The target is a MarR family transcriptional regulator from Tetrasphaera.

Target sequence: MQRLADDLVDALLAASRALVGVSSASLAEVADSLTLTQFRTLVLLAEDPDCTLGHLAKRLGVNASTAQRQVDRLVSLRLVHRREAADDRRQVSLRLTAPAERLVERVLTSRRTAIATIVGRMPTAHQQLLIEALSDFATAAGEHRQVAAAAPGW

Starting binder sequence: MSERERELRRAYRDFSREQDRFQHVFQKILRSGNDSPEEQREFRRALERLQEAFERYQRALERANQ

A model of the two together, with the target as the first chain:
């Protein structure tokens, strides 16, 4: 009984390493134009449209002044703009510009394509089983509205 | 054990090592909040090493499955 659970954990760890490898290749596509911190910030804003600076600081794990400087830099690069909240003019939200959205989409599409290539090497019957198992795993890990695969780091 | 299996084990070990190194660099840079040229170079080097190790691992895996 315990051996099956250990084998499953080992399989998940191997899959996680493959996903990190694929994600790192996709990240390389922007590494010459953005710092790591800048790219991570753009991804977080793509996931949470109209995020406030306070929420961003928490997601990045930095204090507010650090988040402010990072946002100011992205605004100067025309990758982020600030908007006043419709019902509270003192509440400022952050939103990606169209170029930033396209940049994030390109990297995420590249990652998706690379994952699809790996999946394409699998027998079709195993692909369906994997969908069900990973969906169950994501639910157990506390993910809602998730597809089966969890993306490492971004 | 065959040469293909030995190569695969080495490639996986190297990939795992470079992944750990990359994650360490990644976390260090995010926590510092700095975007210094030195940190950018360190990040790019770690990323290049990880990509190379991953490619070697993928090739070794392909050969072991033939």
């Amino acid at each position: 009984m315990q051996r099956l659970a250990d084998d499953l954990v080992d399989a998940l760890l191997a899959a996680s390493r493959a996903l990190v490898g694929v994600s790192s290749a996709s990240l390389a596509e922007v590494a010459d134009s953005l710092t790591l911190t800048q790219f991570r910030t753009l991804v977080l804003l793509a996931e949470d449209p109209d995020c406030t600076l306070g929420h961003l600081a928490k997601r990045l794990g930095v204090n507010a002044s650090t988040a402010q400087r990072q946002v100011d830099r992205l605004v100067s690069l025309r990758l982020v703009h600030r908007r006043e909240a419709a019902d509270d003019r003192r509440q400022v939200s952050l939103r990606l510009t169209a170029p930033a959205e396209r940049l994030v989409e390109r990297v995420l599409t590249s990652r998706r394509t690379a994952i699809a290539t790996i999946v394409g090497r699998m027998p079709t019957a195993h692909q369906q089983l994997l969908i069900e198992a990973l969906s169950d795993f994501a639910t157990a890990a506390g993910e809602h509205r998730q597809v089966a695969a969890a993306a490492p780091g971004w | 054990m065959s040469e293909r299996e030995r190569e695969l084990r080495r490639a996986y070990r190297d990939f795992s090592r470079e992944q750990d190194r990359f994650q360490h660099v990644f976390q260090k840079i995010l926590r510092s909040g700095n975007d210094s040229p030195e940190e950018q170079r360190e990040f790019r080097r770690a990323l290049e090493r990880l990509q190379e190790a991953f490619e070697r691992y993928q090739r070794a895996l392909e050969r072991a499955n033939q």

All structures and binding outcomes here are computed predictions, with no measured affinities behind them.

## F43M

The first variant replaces Phe43 in the binder's second helix. The starting design has no reliable pose, so its contacts are unknown. Predicted affinity falls. The methionine variant also lacks a trustworthy pose, leaving the loss unexplained.

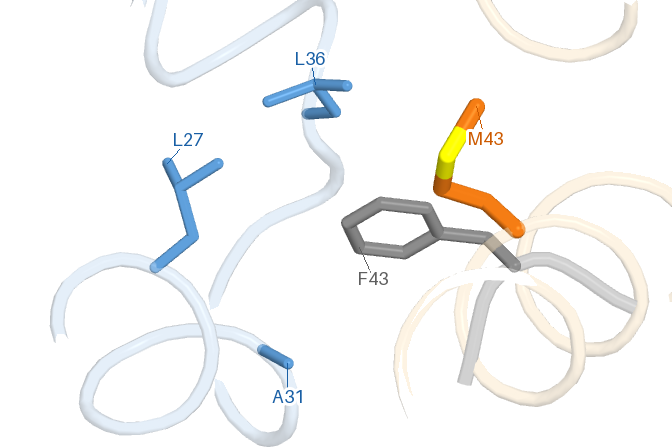
F43M beside target Leu27, Ala31 and Leu36, with the old side chain gray, the new one orange and target residues blue. In every panel, a dashed line is a polar contact in that particular model; the text follows the consensus of the predictions, so the two can differ.

## D35K and F43L

Still without known contacts, the binder's loop residue Asp35 becomes lysine and Phe43 becomes leucine. The pair is computed to be unfavorable. The pose remains uncertain, and neither replacement can be blamed individually.

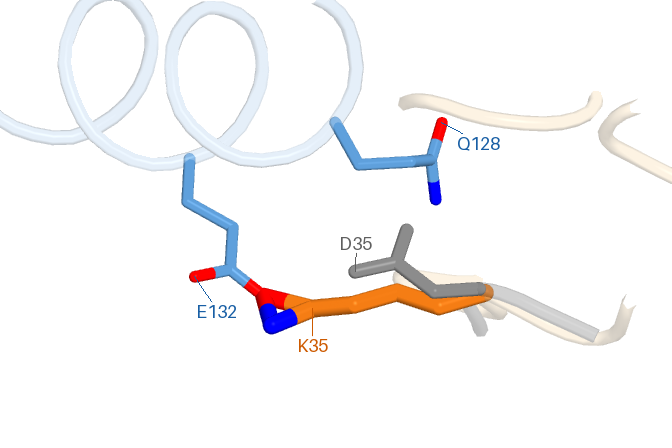
D35K near target Gln128 and Glu132, with the old binder superimposed on the new pose.

## F26R

Arginine replaces Phe26, a residue of the binder's first helix with no assignable contacts. Predicted affinity rises, and this variant becomes the working design. A credible pose emerges, with Arg26 lying against target Leu36, Gly153 and Trp154 and hydrogen bonding to the backbone of the last two. These bonds, which phenylalanine's side chain cannot make, may outweigh repulsion from nearby target Arg40.

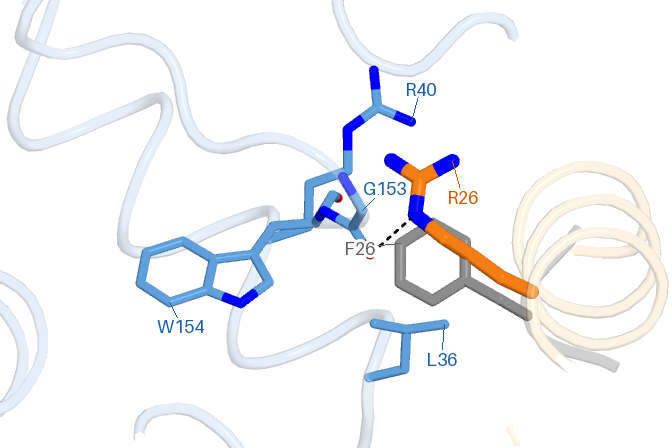
F26R with target Leu36, Arg40, Gly153 and Trp154.

## E48Y

Binder Glu48, in the second helix, has no lasting contact with the target. Replacing it with tyrosine leaves predicted affinity about the same. The ring rests on target Ala31 and the residue hydrogen bonds to Asp32, but these added contacts bring no evident benefit, and the replacement is set aside.

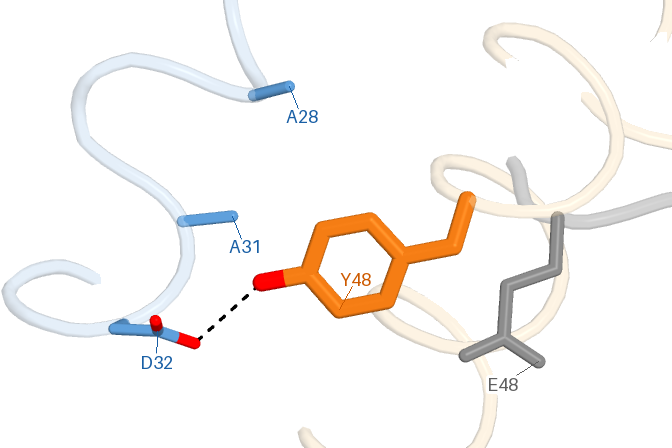
E48Y with target Ala28, Ala31 and Asp32.

## F22Q and F54Y

Binder Phe22, in the first helix, grazes target Gly153, while Phe54, in the second, sits against Gly21. With both replaced, the modelled interaction gets weaker and the pose becomes unreliable. Each replacement adds polarity, but their effects cannot be separated.

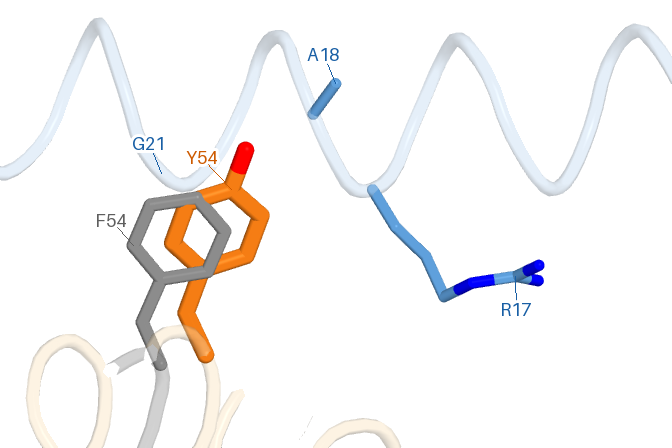
F54Y with target Arg17, Ala18 and Gly21.

## F15D

Phe15, in the binder's first helix, leans on target Arg17. Aspartate in its place is predicted to be helpful and joins the working design. Asp15 makes no persistent contact, so the contacts do not explain the gain, although general attraction to the arginine is conceivable.

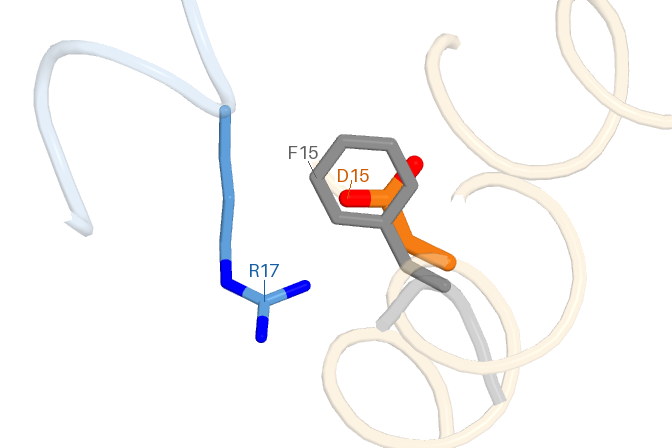
F15D with target Arg17.

## F22I

This variant changes only binder Phe22, which now brushes target Leu27. Predicted affinity is far lower, and no dependable pose remains. Since isoleucine is also hydrophobic, the loss may reflect a need for a flat ring, or the poorer fit of a β-branched side chain in a helix.

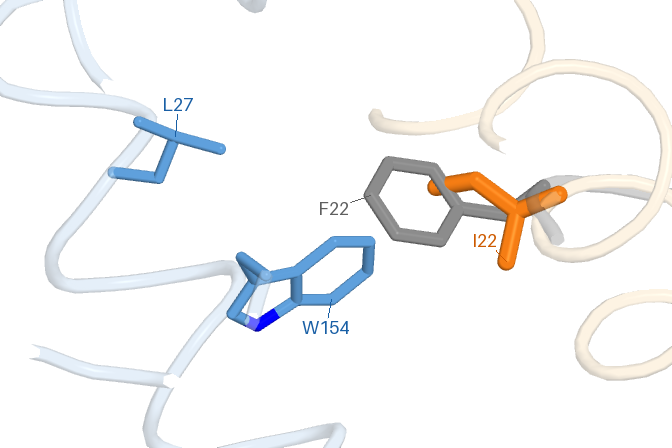
F22I with target Leu27 and Trp154.

## S16N

Ser16, in the binder's first helix, hydrogen bonds to target Arg17. Asparagine is predicted to be harmless, though it is not adopted. It keeps the bond and adds packing, and binder Arg26 gains a bond to the target's Gly153 backbone. Binder Tyr12 loses its hold on Arg17, however, so the changes may cancel.

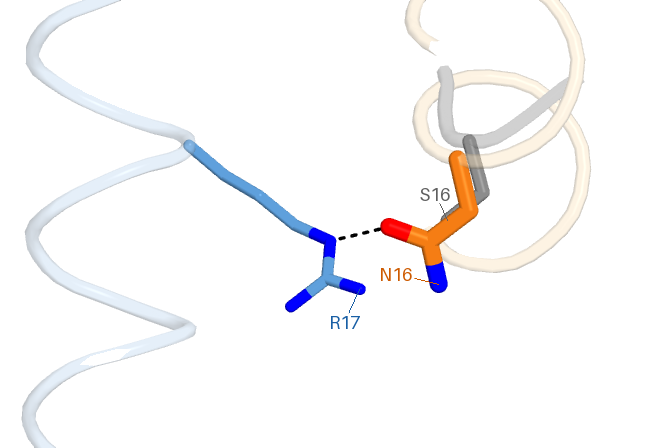
S16N with target Arg17.

## Q19H and R44K

Binder Gln19, in the first helix, touches target Arg17 and Val20 and bonds to the Arg17 backbone; Arg44, in the second, only skims Ala31 and Asp32. Replacing both makes the modelled interaction stronger, and both are carried forward.

His19 keeps the packing without the bond, while Lys44 forms a salt bridge with target Asp32. Binder Ser16 and Ile29 gain packing on target Arg17 and Leu36, respectively, and Gln40 bonds to the Ala31 backbone. The salt bridge may contribute, but neither replacement is tested alone.

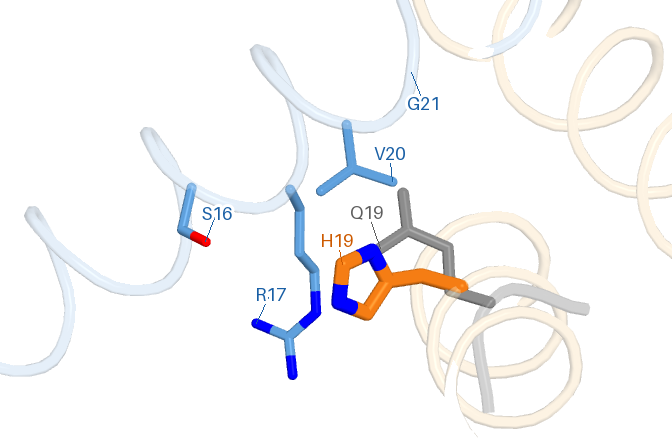
Q19H with target Ser16, Arg17, Val20 and Gly21.

## D15F and E48Y

Neither Asp15 nor Glu48 of the binder holds a stable contact. This variant restores the original phenylalanine and retries the tyrosine. The combination is computed to be favorable and becomes the working design.

Phe15 covers target Arg17 and Gly21, while Tyr48 lies on Ala28 and hydrogen bonds to Asp32. Binder Gln51 shifts from target Ser24 to Ala25, and Ser16 and Arg26 give up some contact. Rings plausibly suit this surface of small side chains. Yet removing Phe15 was favorable earlier and Tyr48 alone was neutral, so their value apparently depends on context.

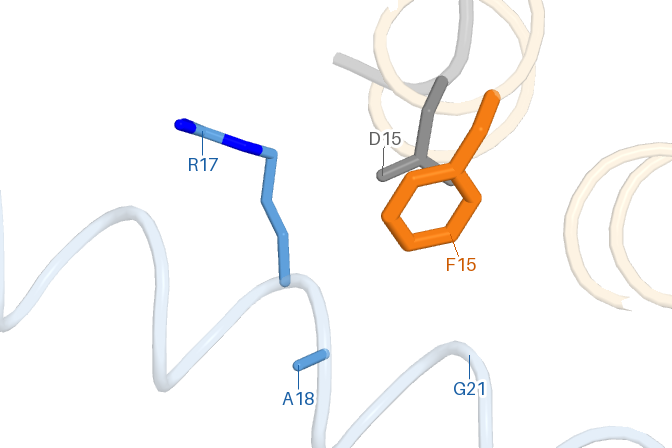
D15F with target Arg17, Ala18 and Gly21.

## I29V

Ile29, late in the binder's first helix, rests against target Leu36. Shortening it to valine has little effect on predicted affinity, and isoleucine stays. Val29 only just reaches target Leu36 and Thr37, suggesting that close packing here matters little.

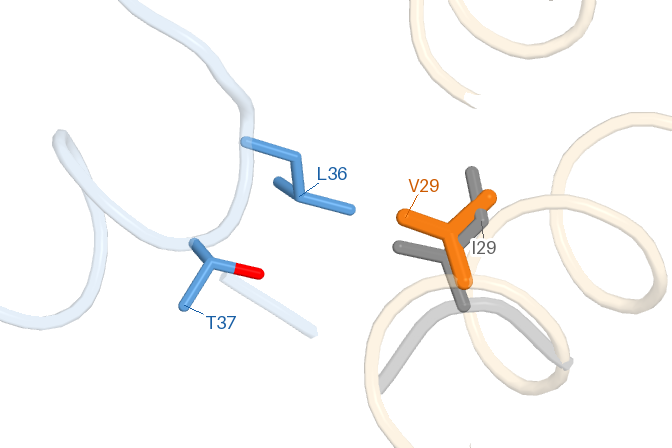
I29V with target Leu36 and Thr37.

## R4N and Q40D

Binder Arg4 has no regular target contact. Gln40, in the second helix, touches target Thr35 and bonds to the backbone of Ala31 and Leu34. Replacing both is predicted to be harmless, and the working design stands.

Asn4 stays clear of the target, and Asp40 retains only the Thr35 contact. Binder Lys44 trades its salt bridge for a bond to the target's Ala31 backbone, while Arg26 regains its bond to Trp154, perhaps offsetting the losses.

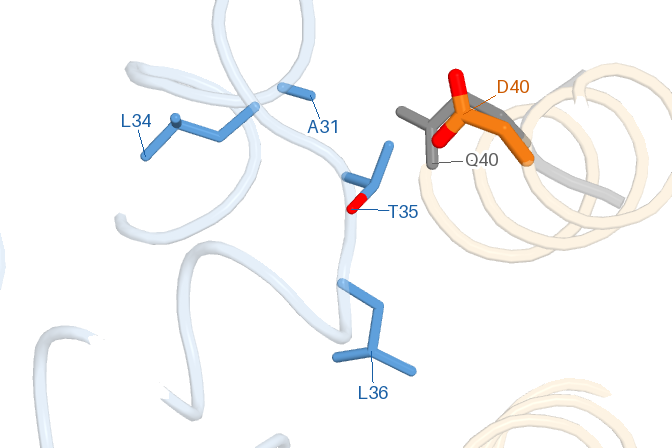
Q40D with target Ala31, Leu34, Thr35 and Leu36.

## L47M

Leu47, in the binder's second helix, nestles against target Ser24, Leu27 and Ala28. Methionine here is predicted to be harmful. It additionally reaches target Ala31, and binder Gln23 and Phe54 gain contacts, but Phe15 loses target Gly21 and Tyr48 loses Ala28. The longer, more flexible chain may disturb the fit of the helices.

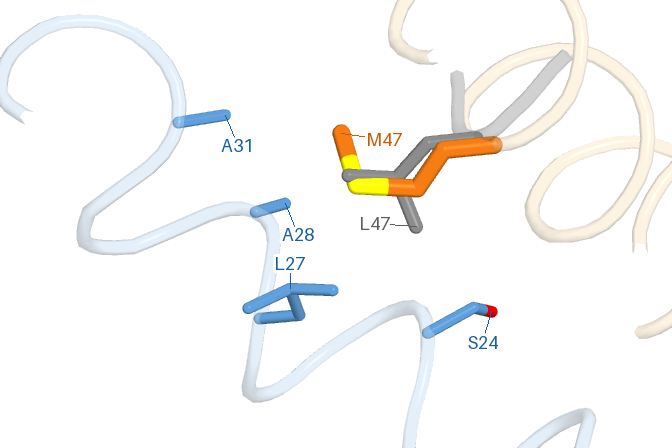
L47M with target Ser24, Leu27, Ala28 and Ala31.

## F22Y, Q40D and Q51V

Binder Phe22 now contacts target Val20, Gln40 still engages Ala31, Leu34 and Thr35, and Gln51 in the second helix meets Ala25. With all three replaced, predicted affinity is higher, and the variant becomes the working design.

Tyr22 keeps a ring on target Val20, Asp40 stays on Thr35, and Val51 spans Ser24 and Ala25. Binder Lys44 exchanges its salt bridge for bonds to the target's Ala31 and Leu34 backbone, Arg26 bonds to Trp154 again, and Ile29 leaves Leu36. Compact valine may suit its shallow patch, though no single replacement can be credited.

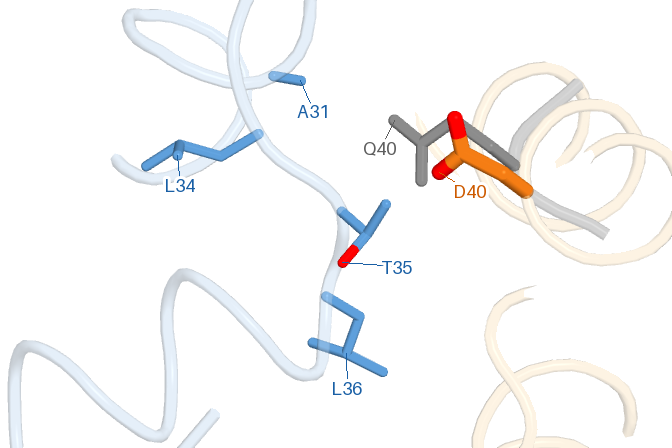
Q40D with target Ala31, Leu34, Thr35 and Leu36.

## F54N

Binder Phe54 lies across target Gly21 and Val22. Predicted affinity hardly moves with asparagine, which is not retained. Asn54 makes only glancing contact with both, and binder Val51 loses target Ala25, so this ring's packing appears dispensable.

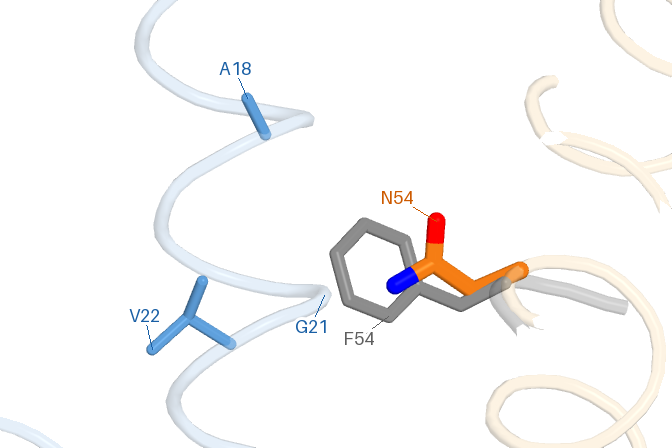
F54N with target Ala18, Gly21 and Val22.

## L30E

Leu30, near the end of the binder's first helix, contacts target Leu36 and Arg40. Glutamate is computed to be neutral, and leucine remains. Glu30 forms a salt bridge with Arg40 but leaves Leu36, and binder Arg26 loses its bond to target Trp154. The charge pair may merely compensate for these losses.

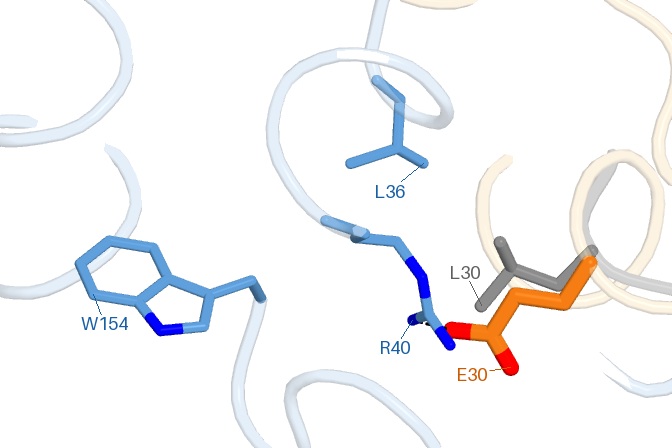
L30E with target Leu36, Arg40 and Trp154.

## H19E, D40S and Y48M

Binder His19 touches target Arg17 and Val20, Asp40 touches Thr35, and Tyr48 covers Ala28 and Ala31 while bonding to Asp32. When all three are replaced, predicted affinity falls.

Glu19 adds a salt bridge with target Arg17, but Ser40 scarcely reaches Thr35 and Met48 keeps only Ala28. Amid other rearrangements, binder Tyr22 leaves target Val20 and Lys44 loses its bond to Ala31. The losses probably outweigh the new charge pair, although responsibility cannot be divided.

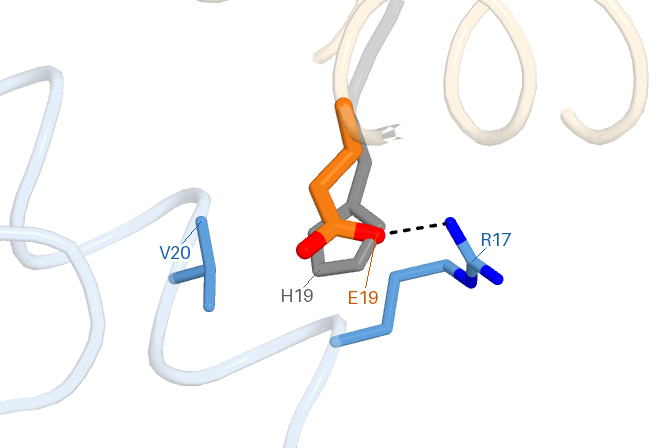
H19E with target Arg17 and Val20.

## The resulting interface

The best design overall carries Q19H, F22Y, F26R, Q40D, R44K, E48Y and Q51V. Its predicted affinity is far higher than that of the starting design, and its interface is modelled with confidence.

Final binder sequence: MSERERELRRAYRDFSREHDRYQHVRQKILRSGNDSPEEDREFKRALYRLVEAFERYQRALERANQ

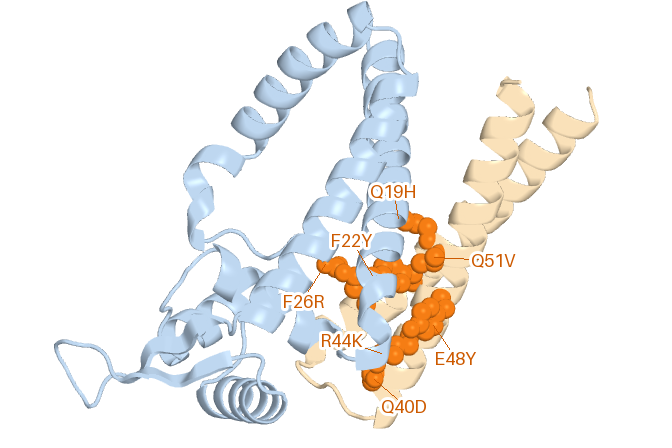
The final complex, with the target pale blue, the binder pale orange and side chains that differ from the start as orange spheres.

The predictions favor a binder that covers the target helix from Arg17 to Asp32 with rings and compact hydrophobic side chains. In the first binder helix, Tyr12, Phe15 and His19 gather around target Arg17, and an aromatic residue at position 22 meets Val20. In the second, Phe43, Leu47, Tyr48 and Val51 cover the stretch from target Ser24 to Ala31.

Polar contacts border this surface. Arginine at binder position 26, the replacement that first yields a credible pose, bonds to the target's Trp154 backbone, and Lys44 bonds to the backbone of Ala31 and Leu34. Binder Asp35 engages target Thr35 and Thr37, while Gln58 and Glu62 reach Arg121, although none of these three is tested alone in this pose.

Binder positions 16, 29, 30 and 54 tolerate the replacements tried. The predictions argue against giving up the ring at position 22, against methionine at 43 or 47, and against expecting a new salt bridge to improve binding when packing is lost with it.